The target was the thioesterase PaaD from Ilumatobacter: MSTRSPHDVSASMHAQDRVAQGMAMSIDAVDDGSATVSMVVTDEMCNGLGVCHGGLLFTLADTAMAHASNAGDQRAFSTTAQIDWINSALVGQTLTATSTRISQRSKSSIHDVMVVNDLGETIALVRGQTLTVGGAVAVSDPAS

The starting design was a 64-residue minibinder: MSKKSYLRYGISILYGEYKKGRLSAKAFKKLSREYQKAVKAAEDEEEMEEALEEVLKKLEEAIQ

Folding the sequences together gives this model.
């Protein structure tokens, strides 16, 4: 009976995340309360002006927050989030979202997420709150 | 064709191979970053065409 590492929990979550897989997201780093997730902006993500849709920037940030908040192998869900869109993201840019737990009180946590591009420009800032509801994050053993 | 057009075209090809399962997410990210850097550094369209040819060559090597 070994406790699963944040990496193993995060890998299990990512394997089942069809949205993140479809967006070709990469989980670059994870620990309990922190995560770094990246993606390349593709043409399919952009509107007719050639910029990444703002909702997909939020999806990237939310994915980073989900990994950060669940890496301890206790299920947690987002309850509230705010996003500030700072700069446009363009096709071909690699966007990196870094989530950090900045506060925890009982089962409630607050995370800051910063999304930057490969030039170091801030693309978006997110502050979110999560609620830990318990239970293992990864898919349960399918058979015994 | 503009740098933006070259990026859209080359990235779309790489992403298509990822969606088909022929290219890993890690390889897709690596090739896309290398391609974007090469297109950004290009001084004219000939250099952009060379960047595209190089990334397609690396794609072929990666998917075998």
């Amino acid at each position: 009976m070994s406790t699963r590492s944040p990496h193993d929990v995060s890998a299990s979550m990512h394997a089942q995340d069809r949205v993140a897989q479809g967006m070709a997201m990469s989980i670059d780093a994870v620990d309990d309360g922190s995560a770094t997730v990246s993606m390349v902006v593709t043409d399919e993500m952009c509107n007719g002006l050639g910029v990444c849709h703002g909702g997909l920037l939020f999806t990237l940030a939310d994915t980073a927050m989900a990994h950060a908040s669940n890496a301890g192998d206790q299920r947690a869900f987002s309850t509230t989030a705010q996003i500030d869109w700072i700069n446009s993201a363009l096709v071909g840019q690699t966007l990196t979202a870094t989530s950090t737990r900045i506060s925890q009180r009982s089962k409630s946590s607050i995370h800051d997420v910063m999304v930057v591009n490969d030039l170091g420009e801030t693309i978006a800032l997110v502050r979110g709150q999560t609620l830990t509801v318990g239970g293992a994050v990864a898919v349960s053993d399918p058979a015994s | 064709m503009s740098k933006k057009s070259y990026l859209r075209y080359g990235i779309s090809i790489l992403y298509g191979e990822y969606k088909k399962g022929r290219l890993s997410a890690k390889a897709f990210k690596k090739l896309s970053r290398e391609y974007q850097k090469a297109v950004k550094a290009a001084e004219d369209e000939e250099e952009m065409e060379e960047a595209l040819e190089e990334v397609l060559k690396k794609l072929e090597e990666a998917i075998q």

The site spanned strands and neighboring helices and loops of the target. On binder helix 1, Arg8 formed a salt bridge with target Asp43, while Tyr15 and Tyr18 hydrogen-bonded to the target backbone at Gly22 and Gln21. Helix 2 lay across the target's strands at Val40, Gly92 and Thr94.

All structures and effects on binding were computed, not measured. Each mutant was made from and compared with the best design so far, called the reference.

## Mutant 1

Arg8Pro with Lys40Gly ranked worse than the starting design. Arg8 had paired with target Asp43, whereas Lys40 only grazed target Leu119. The mutant could not be placed reliably, perhaps because a salt bridge was removed, or because proline and glycine both tend to destabilize helices.

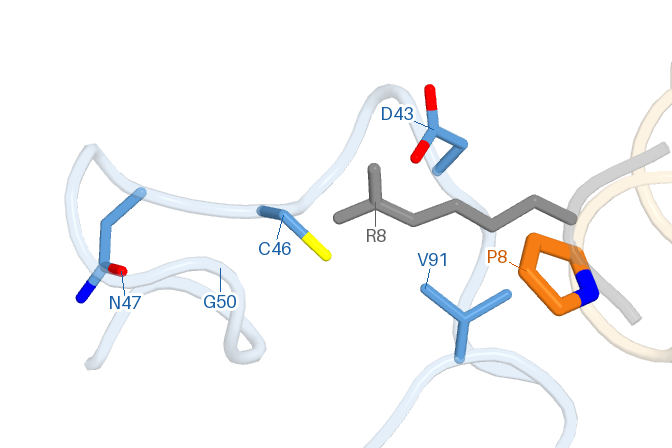
Arg8Pro near target Asp43 and Val91, with the old side chain gray, the new one orange and target residues blue. Only one of the repeated predictions is pictured each time, with dashes for its possible hydrogen bonds; some don't hold up in repeat predictions, and the text doesn't count them.

## Mutant 2

Tyr15Pro and Gln36Tyr were together predicted to be harmful, and no dependable complex emerged. Besides its hydrogen bond, Tyr15 had rested against target Thr42 and Glu44, while Gln36 met target Gly92. Proline offered neither tyrosine's reach nor its hydroxyl, and may have bent helix 1.

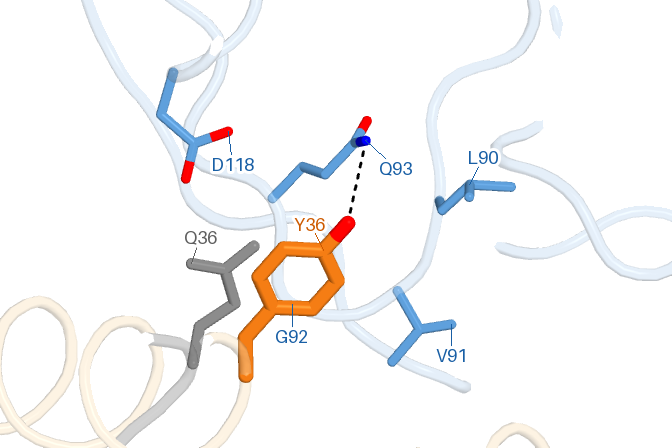
Gln36Tyr beside target Gly92, Gln93 and Asp118.

## Mutant 3

Combining Arg8Lys with Lys29Leu was computed to be unfavorable and left the binder's position uncertain. Lys29 had made a salt bridge with target Asp28 and a hydrogen bond to Ser38. Leucine could make neither, a plausible cause, although shortening residue 8 may also have mattered.

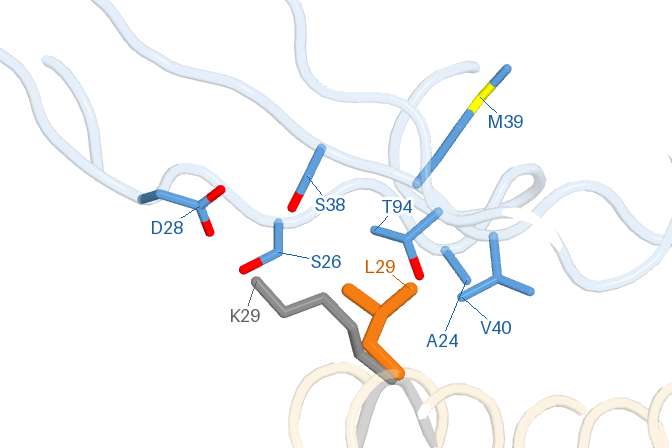
Lys29Leu, overlaid on the earlier design's pose, near target Asp28, Ser38, Val40 and Thr94.

## Mutant 4

Phe28Leu with Gln36Tyr ranked far better and became the reference. Tyr36 kept glutamine's contact with target Gly92, extended to Gln93 and Asp118, and hydrogen-bonded to Gln93. Leu28 largely withdrew from target Ala24 and Val40, while binder Ile11 gained target Val91. The tyrosine's broader coverage was the likelier benefit, though it was not isolated, and the result suggested that proline had been the trouble in mutant 2.

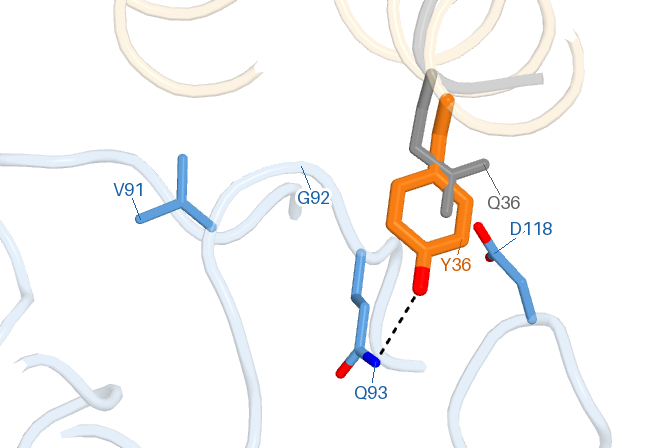
Gln36Tyr with target Val91, Gly92, Gln93 and Asp118.

## Mutant 5

Leu7Tyr plus Glu46Lys was predicted to be harmful. Residue 7 only brushed target Val91 before and after, and residue 46, on helix 3, had no lasting target contact. Binder Lys40 even gained target Leu119, so the contacts did not explain the decline.

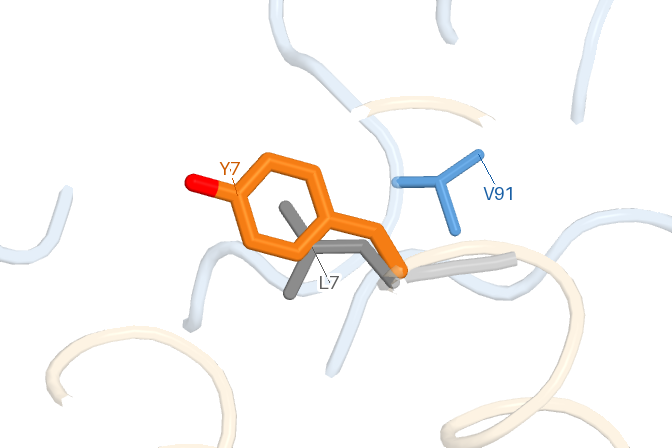
Leu7Tyr beside target Val91.

## Mutant 6

The mutant carrying Leu7His and Arg8Met ranked far worse, with no trustworthy placement. Leu7 had contributed little contact, so the simpler explanation was that uncharged methionine could not replace arginine's salt bridge to target Asp43.

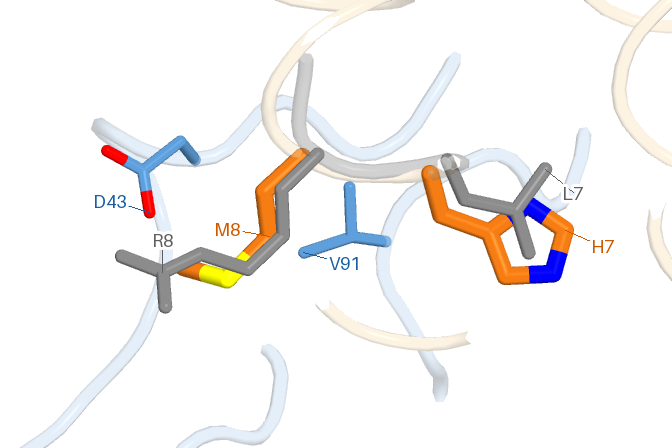
Arg8Met and Leu7His near target Asp43 and Val91.

## Mutant 7

Leu7Phe with Ser32Phe was computed to be strongly unfavorable. The small Ser32 had sat directly against target Val40, where a phenyl ring may have held the helix away. Without a reliable complex, that crowding remained an inference.

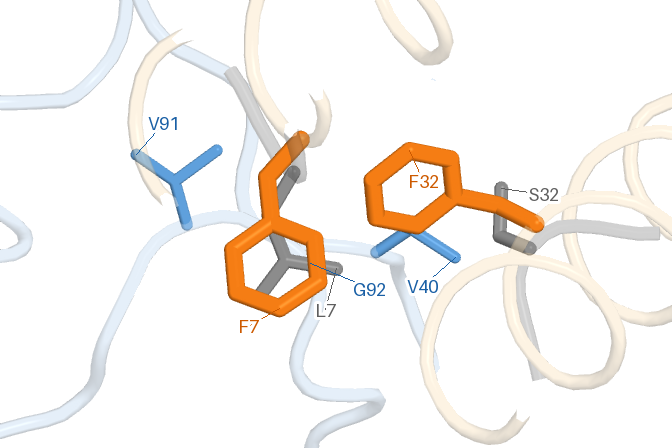
Ser32Phe and Leu7Phe with target Val40, Val91 and Gly92.

## Mutant 8

Lys4Arg, Lys19Arg and Lys40Arg were jointly predicted to be helpful, and all were carried forward. Arg40 lay against target Leu119, which lysine had not consistently reached. Residue 4 still only skimmed target Gly50, and residue 19 found no regular partner. With charge unchanged, arginine's longer reach at position 40 was a possible explanation.

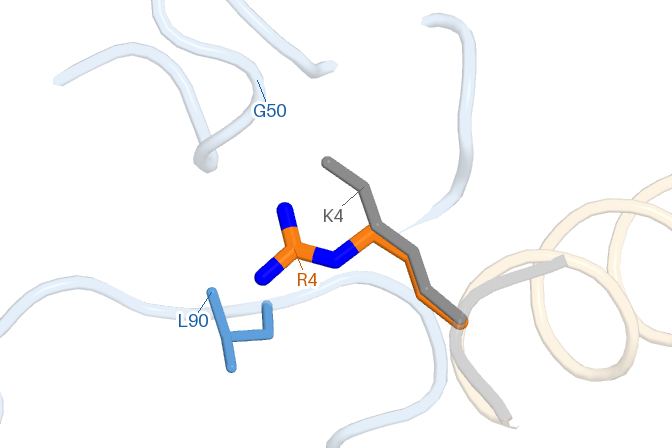
Lys4Arg near target Gly50 and Leu90.

## Mutant 9

Together, Leu7Arg, Tyr36Met and Val55Phe ranked far worse. Met36 retained target Gly92 but lost Asp118 and Gln93, including the hydrogen bond. Residue 7 stayed marginal, and residue 55 remained outside the interface. New contacts elsewhere, including a hydrogen bond from binder Ser32 to the target's Gly92 backbone, apparently did not compensate.

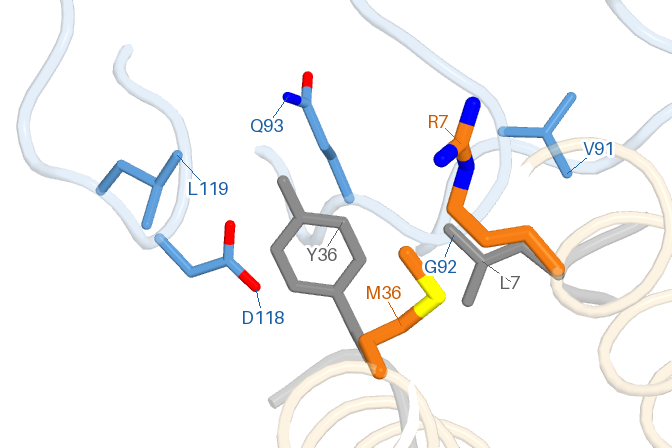
Tyr36Met and Leu7Arg with target Val91, Gly92, Gln93 and Asp118.

## Mutant 10

Arg8Phe and Arg40Trp were predicted to be very harmful as a pair, and the binding arrangement was unresolved. The arginines had met target Asp43 and Leu119, respectively. Losing the salt bridge or adding rigid aromatic bulk could each have been responsible.

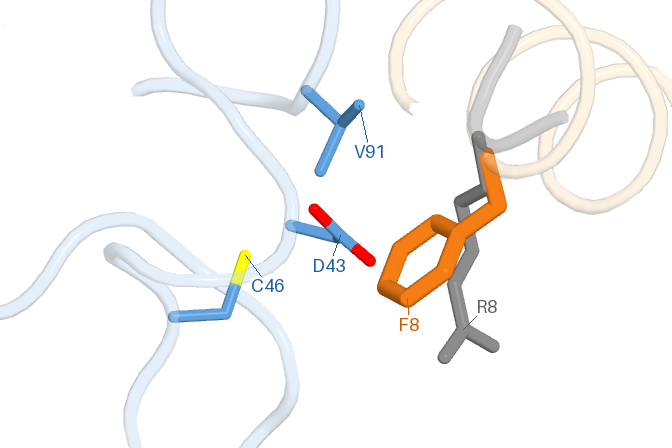
Arg8Phe near target Asp43, Cys46 and Val91.

## Mutant 11

Lys29Phe with Arg33Glu was computed to be highly unfavorable and gave no convincing complex. Both original residues had touched target Thr94. Phenylalanine could not keep lysine's polar bonds to target Asp28 and Ser38, and glutamate may have been repelled by nearby target Asp118.

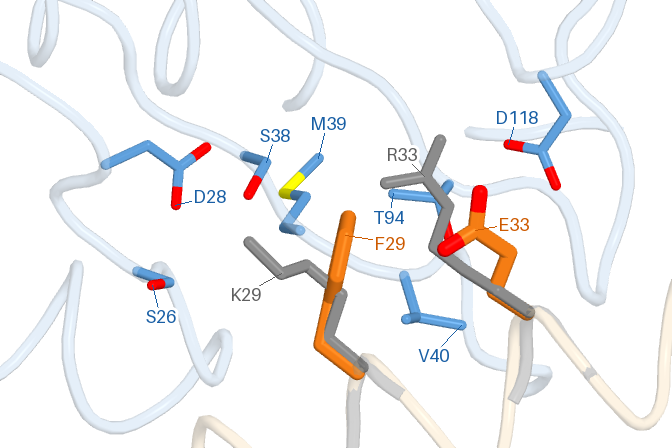
Lys29Phe and Arg33Glu, overlaid on the earlier design's pose, with target Asp28, Ser38, Thr94 and Asp118.

## Mutant 12

Ile11Val plus Ser32Ala ranked better, making this mutant the reference. Val11 kept target Thr42 but gave up Val91 and Gly92. Ala32 stayed against target Val40, which binder Lys29 no longer touched, and binder Arg33 gained a salt bridge with target Asp118. The smaller side chains may have let the helices settle differently, although their separate effects were unknown.

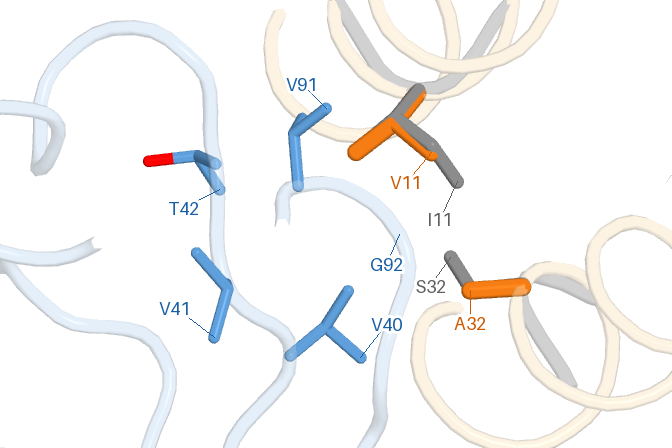
Ile11Val and Ser32Ala near target Val40, Thr42, Val91 and Gly92.

## Mutant 13

The replacements Tyr36Gln and Arg40Trp were predicted to be severely harmful. Tyr36 had covered target Gly92, Gln93 and Asp118, and Arg40 had reached Leu119. The mutant had no reliable placement, although the starting design had managed one with Gln36, so tryptophan may have shared the blame.

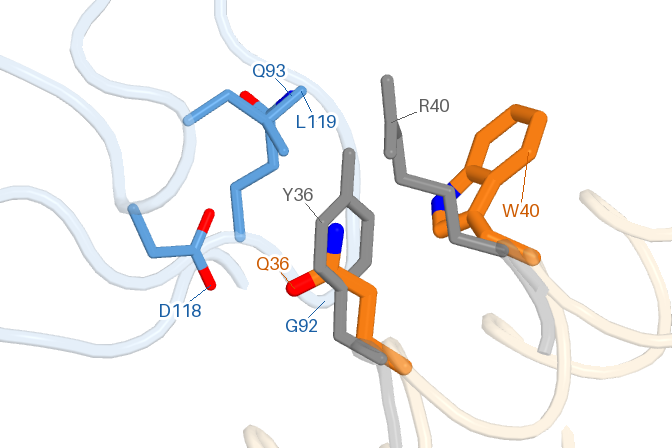
Tyr36Gln and Arg40Trp with target Gly92, Gln93, Asp118 and Leu119.

## Mutant 14

Arg8Glu with Lys29Arg was computed to be unfavorable. Arg29 reproduced lysine's contacts, whereas Glu8 kept target Val91 but lost Asp43, pointing to repulsion between like charges. Binder Tyr15 also lost target Glu44, and the bridge from Arg33 to target Asp118 disappeared.

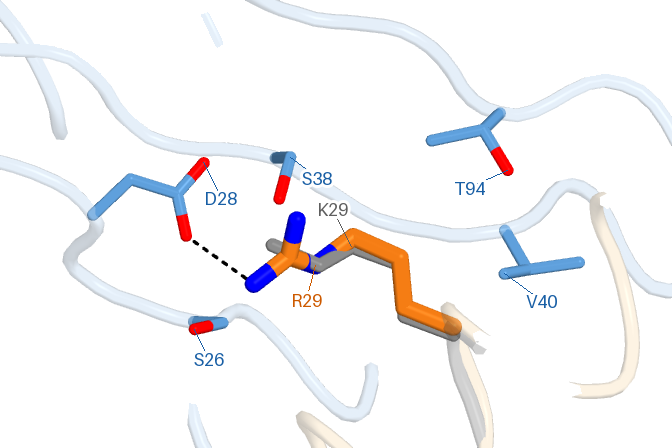
Lys29Arg beside target Asp28, Ser38 and Thr94.

## Mutant 15

Arg8Asn and Tyr15Leu together ranked far worse. Neutral Asn8 touched target Asp43 without a salt bridge. Leu15 kept target Thr42 but lost Glu44 and, lacking a hydroxyl, the bond to Gly22. Binder Arg19 picked up that backbone bond, apparently an inadequate exchange, while Tyr18 lost its packing against target Gln21.

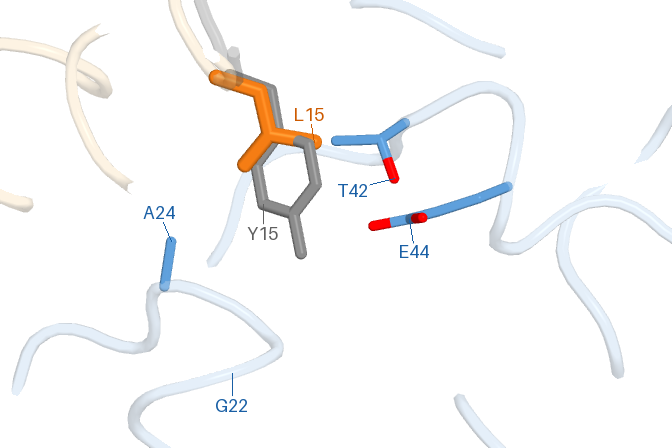
Tyr15Leu with target Gly22, Ala24, Thr42 and Glu44.

## Mutant 16

The combination of Leu7Met, Arg8His and Val11Tyr was computed to be strongly unfavorable, leaving the complex poorly defined. Leu7 had been peripheral. Histidine, shorter and mostly neutral, was probably a poor partner for target Asp43, and tyrosine may have crowded target Thr42 where valine had fitted.

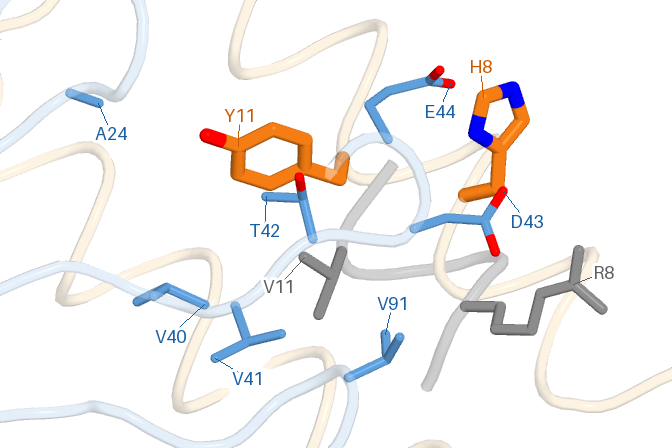
Val11Tyr and Arg8His near target Thr42, Asp43 and Val91.

## The final design and what the predictions favored

Mutant 12 was the best design overall: MSKRSYLRYGVSILYGEYRKGRLSAKALKKLAREYYKAVRAAEDEEEMEEALEEVLKKLEEAIQ

It carried Lys4Arg, Ile11Val, Lys19Arg, Phe28Leu, Ser32Ala, Gln36Tyr and Lys40Arg, and ranked far better than the start. In its confidently predicted interface, Arg4 also hydrogen-bonded to the backbone of target Gly50, and Ala25 rested on target Ala24.

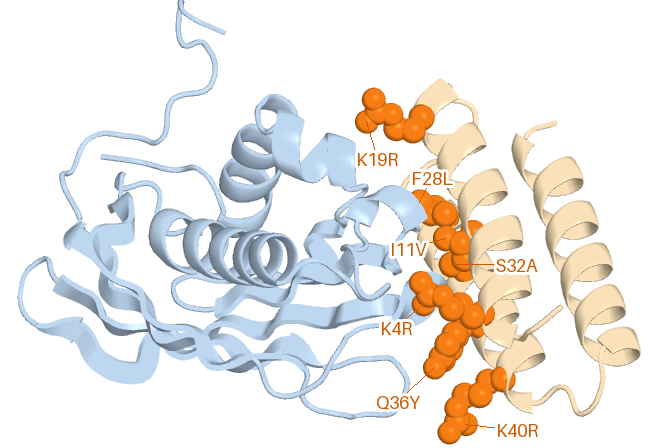
The final complex, with the target pale blue, the binder pale orange and side chains that differ from the start as orange spheres.

The predictions favored positive side chains facing the target's aspartates: Arg8 at Asp43, Lys29 at Asp28 and Arg33 at Asp118. They favored tyrosines that both packed and hydrogen-bonded, at binder positions 15 and 36; Tyr18 played a similar part but was never varied. Small residues suited positions 11 and 32, against target Thr42 and Val40, and arginine at 40 reached target Leu119.

Disfavored designs replaced Arg8, removed the charge at 29, put proline into helix 1, or placed large aromatics at 11, 32 or 40. Because replacements always came in combination, each of these preferences remained an inference.